Sequence edits in a minibinder against a SAICAR synthetase/ADE2 domain protein

The target was a SAICAR synthetase/ADE2 N-terminal domain-containing protein from Bilateria, possibly a single domain of it.

Target sequence: MLSKECDMIPIEWVTRRLATGSFLKRLSGVPKGYRFHPLKHETLYKDDANHNPHWSVGQIISAKFKYNDVLIGPTEVDIMTRTYILVSEVLEKIWASYNCVLVNMKIEFGVDRSRKTGS

Starting 65-residue minibinder: MEVARVEIRENEDGILTIEFYDADGLIILQLDIDKDSGEYYVKYFDENGDDFLAARLRASLEPLQ

All structures and binding changes were computed for each variant, and none was measured.

Under I18L and R58Y, predicted affinity for the target held steady, and the starting design remained the running best. In binder strand 2, Ile18 had touched target Ile94, and leucine reached Val90 as well. In strand 5, Tyr58 kept the backbone hydrogen bond to target Lys106 and also packed against that residue. The added contacts brought no net benefit.

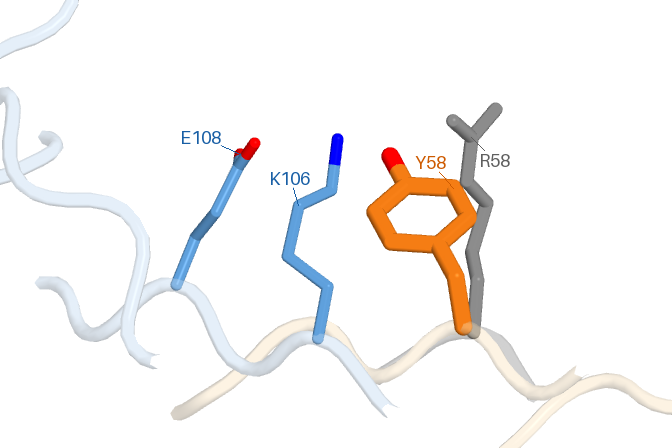
R58Y beside target Lys106 and Glu108, with the old side chain in gray, the new one in orange and target residues in blue. In every panel, a dashed line is a polar contact in that particular model; some don't hold up in repeat predictions, and the text doesn't count them.

L53F with A54K gave a far better predicted binder, which became the running best. In binder strand 5, Leu53 had contacted target Met80 and Val111, and the larger phenylalanine extended to Ile72, Glu76 and Ile79. Binder Lys54 retained the backbone bond to target Gly110, packed against Cys6 and formed salt bridges with Glu5 and Asp112. Fuller coverage of a mostly nonpolar patch and charge pairing with two acids could both have contributed.

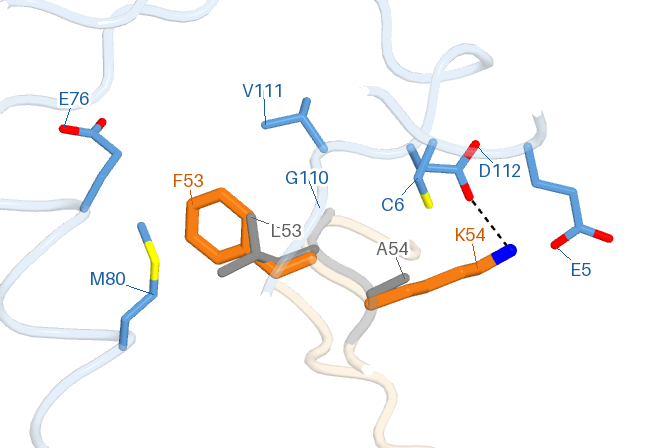
L53F and A54K with target Glu5, Cys6, Glu76, Met80, Gly110, Val111 and Asp112.

The A59H and S60T variant's modelled grip on the target was far looser than before. In strand 5, binder Ala59 had only grazed the target, whereas histidine pressed against target Trp95, Leu102 and Met105 and hydrogen-bonded to Trp95. Binder Thr60 kept its backbone bonds and added contacts with target Val103 and Asn104. Contacts were lost elsewhere, including that of binder Val42 with target Val87, so the added bulk may have shifted the binder.

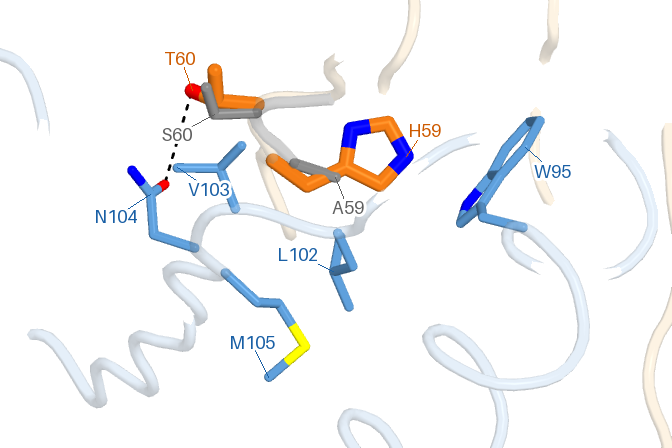
S60T and A59H with target Trp95 and Leu102 through Met105.

The complex bearing L31F and A55Q was predicted to be far looser than with the running best. Binder Leu31 in strand 3 had rested on target Val87 and Leu91, and binder Ala55 in strand 5 on target Ile107 and Phe109. The variant could not be placed reliably, leaving its contacts unknown. Crowding, or burial of a polar amide among these hydrophobic residues, was a plausible cause.

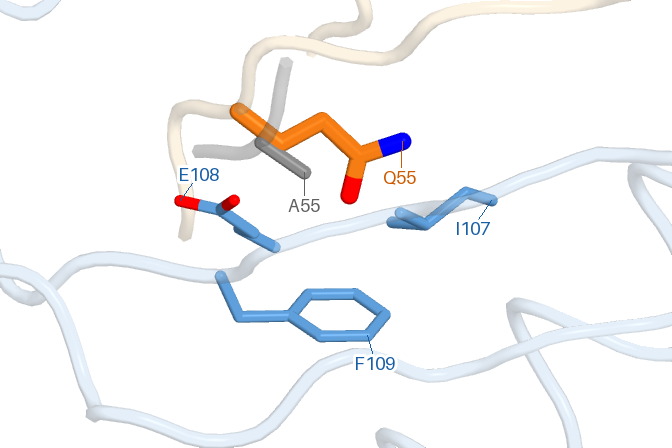
A55Q with target Ile107, Glu108 and Phe109.

Under Y40F, computed affinity fell sharply. Binder Tyr40 in strand 4 had packed against target Leu91 and Trp95, and removing only its hydroxyl left no dependable binding arrangement. The tyrosine had hydrogen-bonded to target Trp95 in the starting design, suggesting a role for the hydroxyl. That bond was not evident in the running best, so the explanation remained tentative.

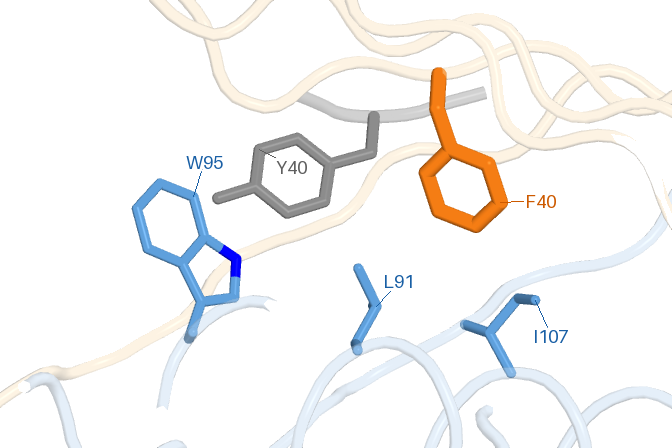
Y40F laid onto the earlier design's pose, with target Leu91, Trp95 and Ile107.

R58E with L61M gave a far worse predicted binder. Binder Glu58 exchanged arginine's salt bridge to target Glu12 for one to Lys106, removing a close pairing of positive charges. Further along strand 5, Met61 touched target Trp95 and Leu102 as leucine had. These local contacts did not explain the decline, but binder Phe20, Leu31 and Ile33 lost their respective contacts with Leu86, Val87 and Leu91 on the target helix.

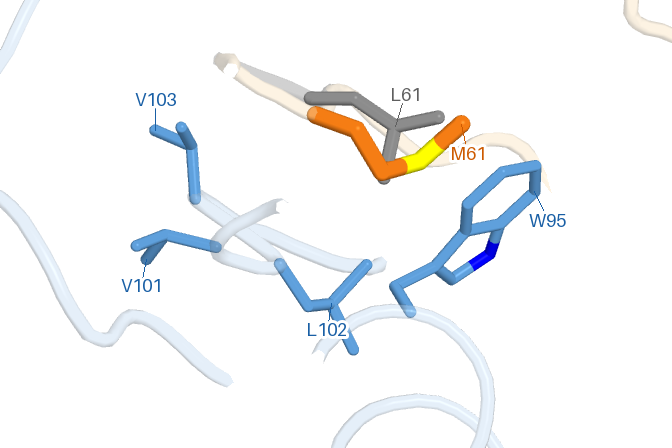
L61M with target Trp95, Val101, Leu102 and Val103.

The D46E and L61E variant's predicted grip was much looser than that of the running best. Binder Asp46, in a loop, had formed a salt bridge with target Arg115, and binder Leu61 had lain against target Trp95 and Leu102. No trustworthy placement emerged for the variant. A carboxylate probably suited that hydrophobic site poorly, although the longer acid in the loop could also have been costly.

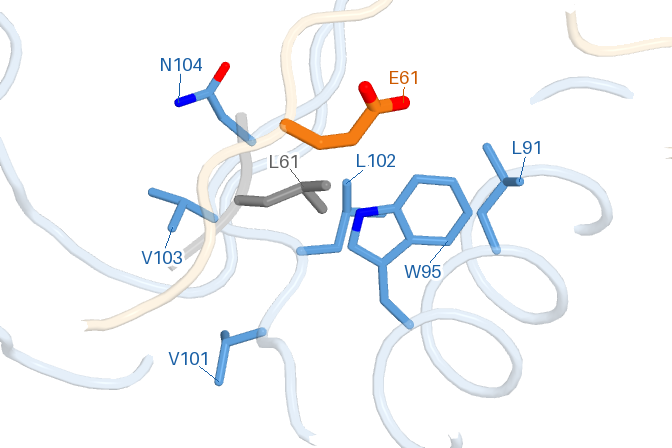
L61E with target Leu91, Trp95 and Val101 through Asn104.

The modelled complex bearing E62Y was looser than with the running best. In strand 5, binder Glu62 had made a backbone bond to target Val101 and packed against Val103. Tyrosine kept the bond but lost the packing, suggesting that its rigid ring lay less easily along the target strand. The backbone bond from binder Phe52 to target Asp112 also disappeared.

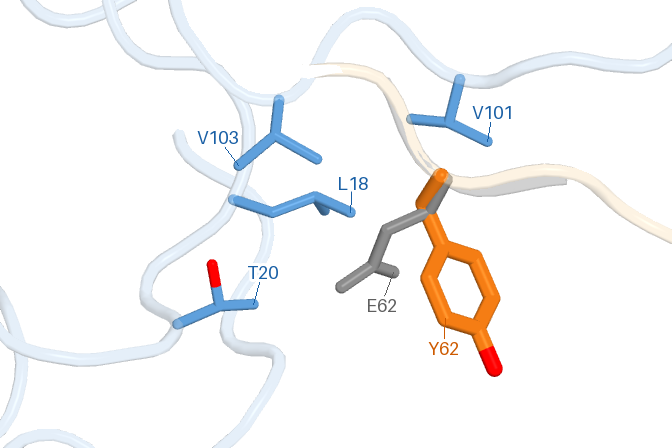
E62Y with target Leu18, Thr20, Val101 and Val103.

Under A59Q, predicted affinity dropped steeply. Like histidine before it, binder Gln59 replaced alanine's marginal contact with packing against target Trp95 and Leu102 and a hydrogen bond to Trp95. Meanwhile, binder Ile33 and Val42 lost contact with target Leu91 and Val87, respectively. Both variants at position 59 suggested that a small side chain let the binder sheet settle against the target helix.

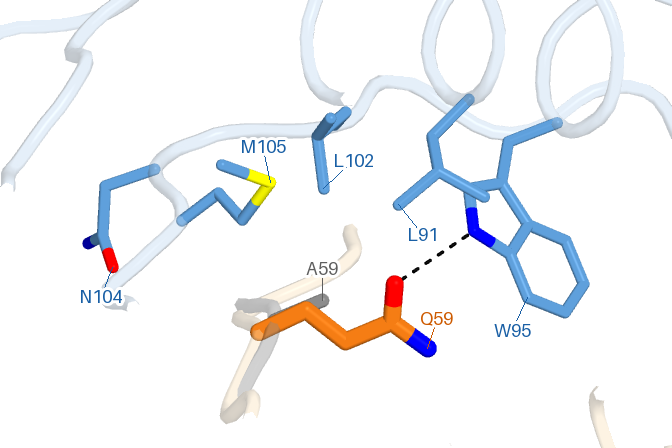
A59Q with target Leu91, Trp95, Leu102, Asn104 and Met105.

A55L gave a much worse binder in the prediction. Binder Leu55 touched the same target residues as alanine, Ile107 and Phe109. However, binder Leu29 came away from target Leu86, and binder Leu31 and Val42 from target Val87. Because leucine is nonpolar, size was the likelier problem, which was also consistent with the earlier variant containing A55Q.

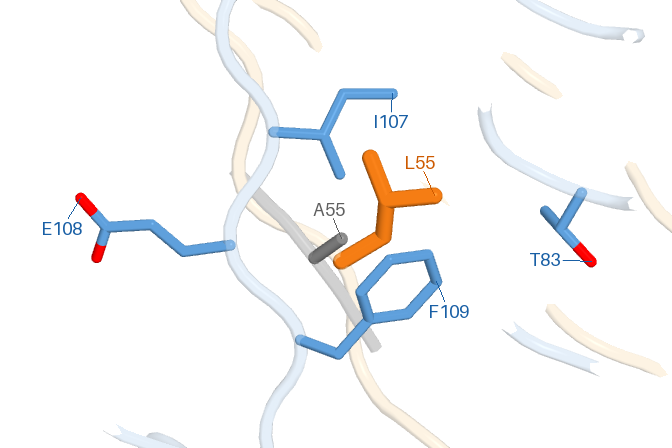
A55L with target Thr83, Ile107, Glu108 and Phe109.

The L31K and Y44A variant's computed grip was far looser than that of the running best. Binder Leu31 had covered target Val87 and Leu91, while binder Tyr44 in strand 4 had covered target Ile79. The variant's position on the target was too uncertain to assign contacts. One edit put a charge at a hydrophobic site and the other removed an aromatic ring, and either could have been responsible.

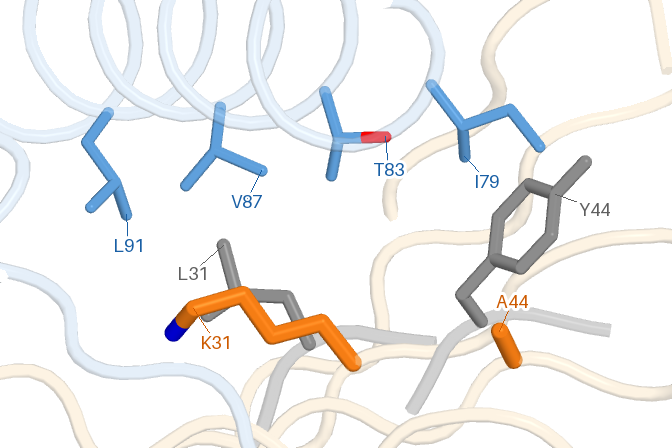
L31K and Y44A with target Ile79, Thr83, Val87 and Leu91.

The complex bearing F52M was predicted to be tighter, and this edit joined L53F and A54K in the running best. At the start of strand 5, binder Phe52 had contacted target Val70 and Arg115 and made a backbone bond to Asp112. Methionine kept only the Arg115 contact of these and gained one with target Ile79. Its flexible chain may have fitted better, although the contacts alone did not explain the gain.

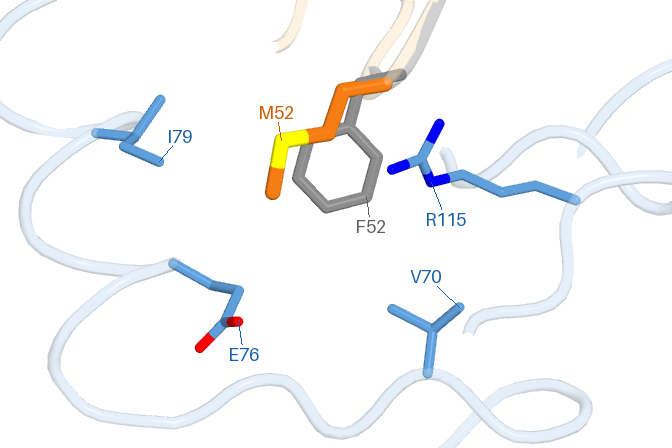
F52M with target Val70, Glu76, Ile79 and Arg115.

Under D46E alone, modelled affinity went down greatly. Binder Glu46 preserved the salt bridge with target Arg115, but binder Met52 no longer packed against that arginine. The extra methylene may have repositioned it, implying that the length of the acid mattered. This result also meant that the earlier decline with D46E and L61E could not be assigned to position 61 alone.

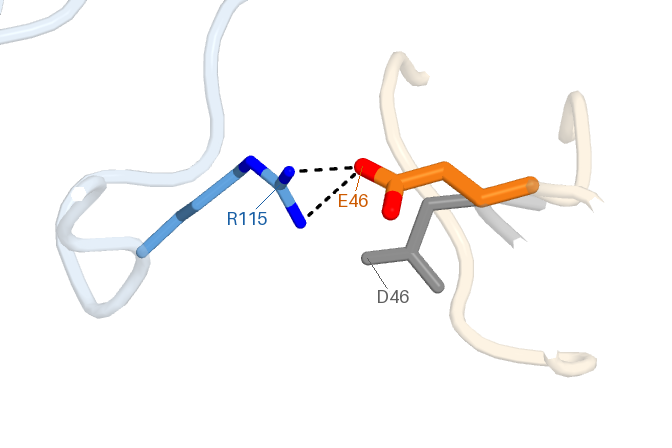
D46E with target Arg115.

K35A with P63D gave a far worse predicted binder. Binder Lys35, in a loop, had lain against target Trp95 and hydrogen-bonded to Tyr98, whereas alanine made no persistent contact. Binder position 63 only brushed target Asn99 and Cys100, whether as proline or aspartate. Loss of the lysine's contacts or of proline's backbone restraint could have mattered, and the distant salt bridge from binder Lys54 to target Glu5 was also lost.

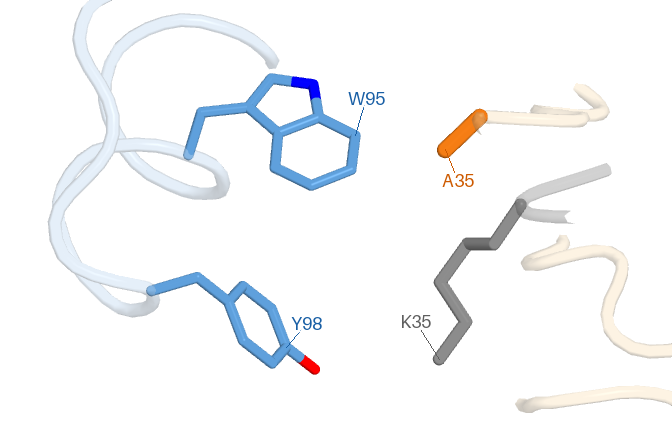
K35A with target Trp95 and Tyr98.

The L61H and L64F variant's expected grip was much looser than that of the running best. Binder His61 still touched target Trp95 but exchanged Leu102 for Cys100. In the binder's terminal loop, Phe64 reproduced leucine's backbone bond to target Asn99 and its packing along Asn99 through Val101. Binder Lys54 and Arg58 lost their salt bridges to target Glu5 and Glu12, respectively. A poorer hydrophobic fit at position 61 was plausible, but the edits were not separated.

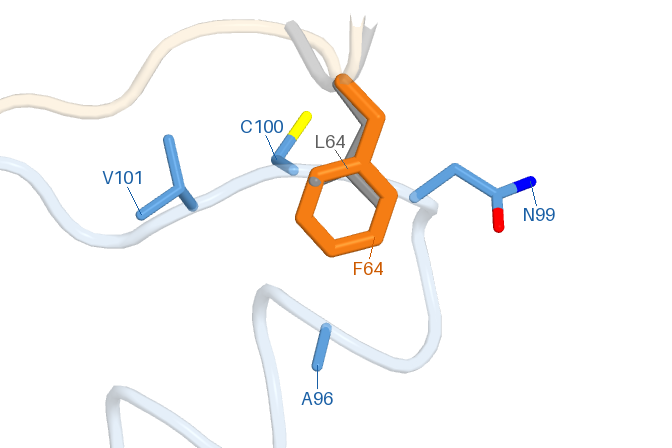
L64F with target Ala96, Asn99, Cys100 and Val101.

The computed complex bearing K35Y and D51R was far looser than with the running best. Despite its ring, binder Tyr35 kept neither of lysine's contacts with target Trp95 and Tyr98. In the loop before strand 5, binder Arg51 gained a salt bridge to target Asp112 and contact with Gly118, but lost aspartate's backbone hydrogen bond to Arg115. The losses in one or both loops apparently outweighed the new charge pair.

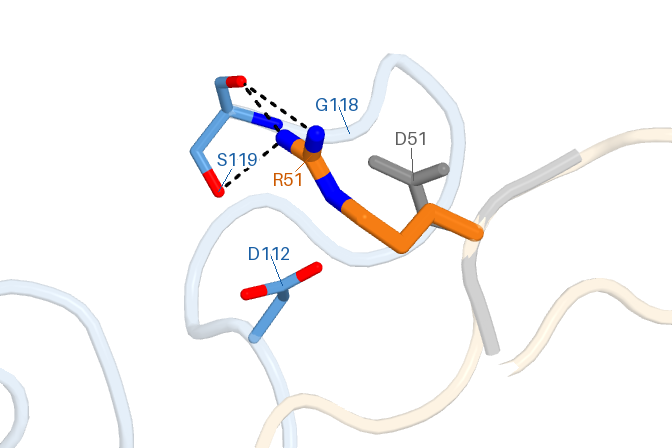
D51R with target Asp112, Gly118 and Ser119.

Under L29F and R58I, predicted affinity fell greatly. Binder Leu29 in strand 3 had rested on target Thr83, and binder Arg58 had made a salt bridge to target Glu12 and a backbone bond to Lys106. The variant had no reliable bound structure. Since tyrosine had been tolerated at position 58 in the first variant, crowding by binder Phe29 was possible, though an effect of isoleucine could not be excluded.

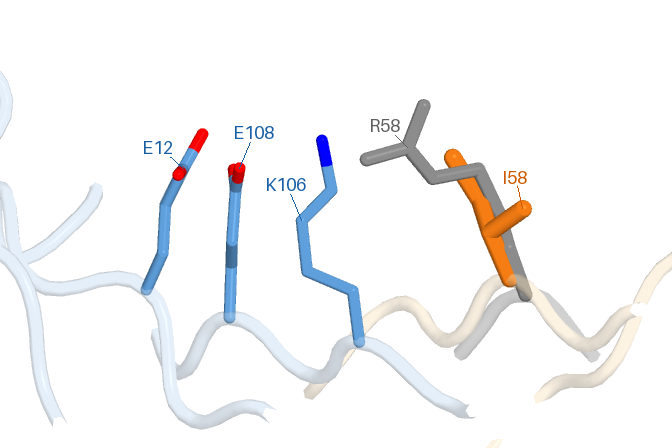
R58I with target Glu12, Lys106 and Glu108.

D51L with S60N gave a better predicted binder, and both edits entered the running best. Binder Leu51 kept the backbone hydrogen bond to target Arg115 and packed against Asp112, to which binder Met52 now made a backbone bond. Binder Asn60 retained serine's backbone bonds to target Val103 and Asn104 and added packing against Asn104. Removing a negative charge near target Asp112 may have helped the strands pair, but either edit could have supplied the gain.

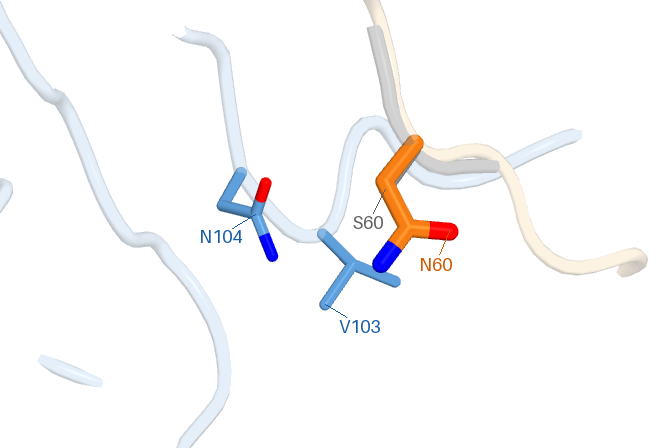
S60N with target Val103 and Asn104.

The F20V and Y40I variant's modelled grip was far looser than before. In strand 2, binder Phe20 had spanned target Leu86 and Val90, whereas valine reached only Val90. Binder Ile40 still touched target Trp95 but lost tyrosine's hydrogen bond to it and the contact with Leu91. The smaller side chains probably covered the helix less well, despite some new contacts nearby. The result agreed with Y40F in suggesting a preference for tyrosine.

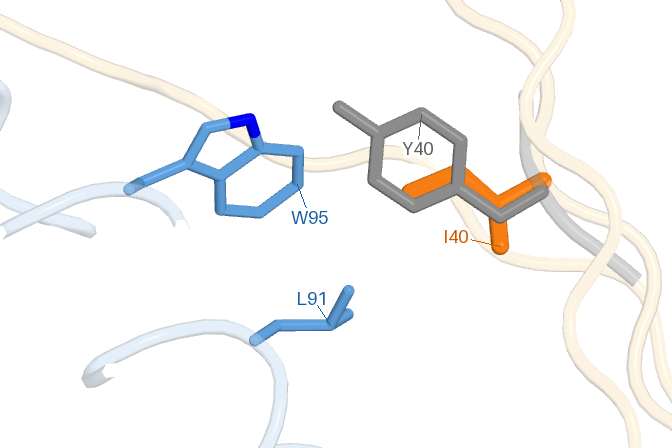
Y40I with target Leu91 and Trp95.

The best design overall carried D51L, F52M, L53F, A54K and S60N. It was predicted to bind far better than the starting design, and its interface was modelled with confidence.

Final sequence: MEVARVEIRENEDGILTIEFYDADGLIILQLDIDKDSGEYYVKYFDENGDLMFKARLRANLEPLQ

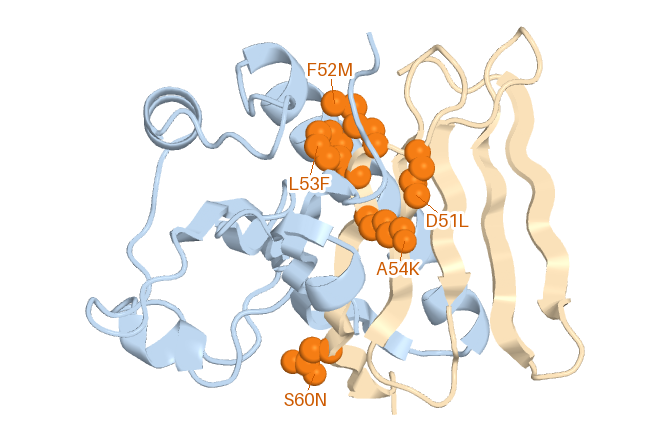
The whole final complex, with the target in pale blue, the binder in pale orange and side chains that differ from the start as orange spheres.

The predictions favored a binder whose strand 5 paired backbone to backbone with the target between Val101 and Asp112, while its sheet covered the adjacent target helix. Binder Phe20, Leu29, Leu31, Ile33, Val42, Tyr44 and Leu57 supplied much of that hydrophobic cover. Around target Trp95, the favored binder residues were a hydroxyl-bearing aromatic at 40, lysine at 35 and leucine at 61, although the last two were changed only in paired edits.

The predicted gains clustered near the start of binder strand 5, with flexible methionine at 52 and the combination of an aromatic ring at 53 and a positive charge at 54, facing target Glu5 and Asp112. Leucine at binder position 51 together with asparagine at 60 improved on these. The predictions also favored keeping alanine at 55 and 59, glutamate at 62 and the short aspartate at 46 opposite target Arg115. They disfavored added bulk at the two alanines and variants that put charges at hydrophobic sites or shrank the aromatics facing the helix. New local contacts were not enough when packing elsewhere across the sheet gave way.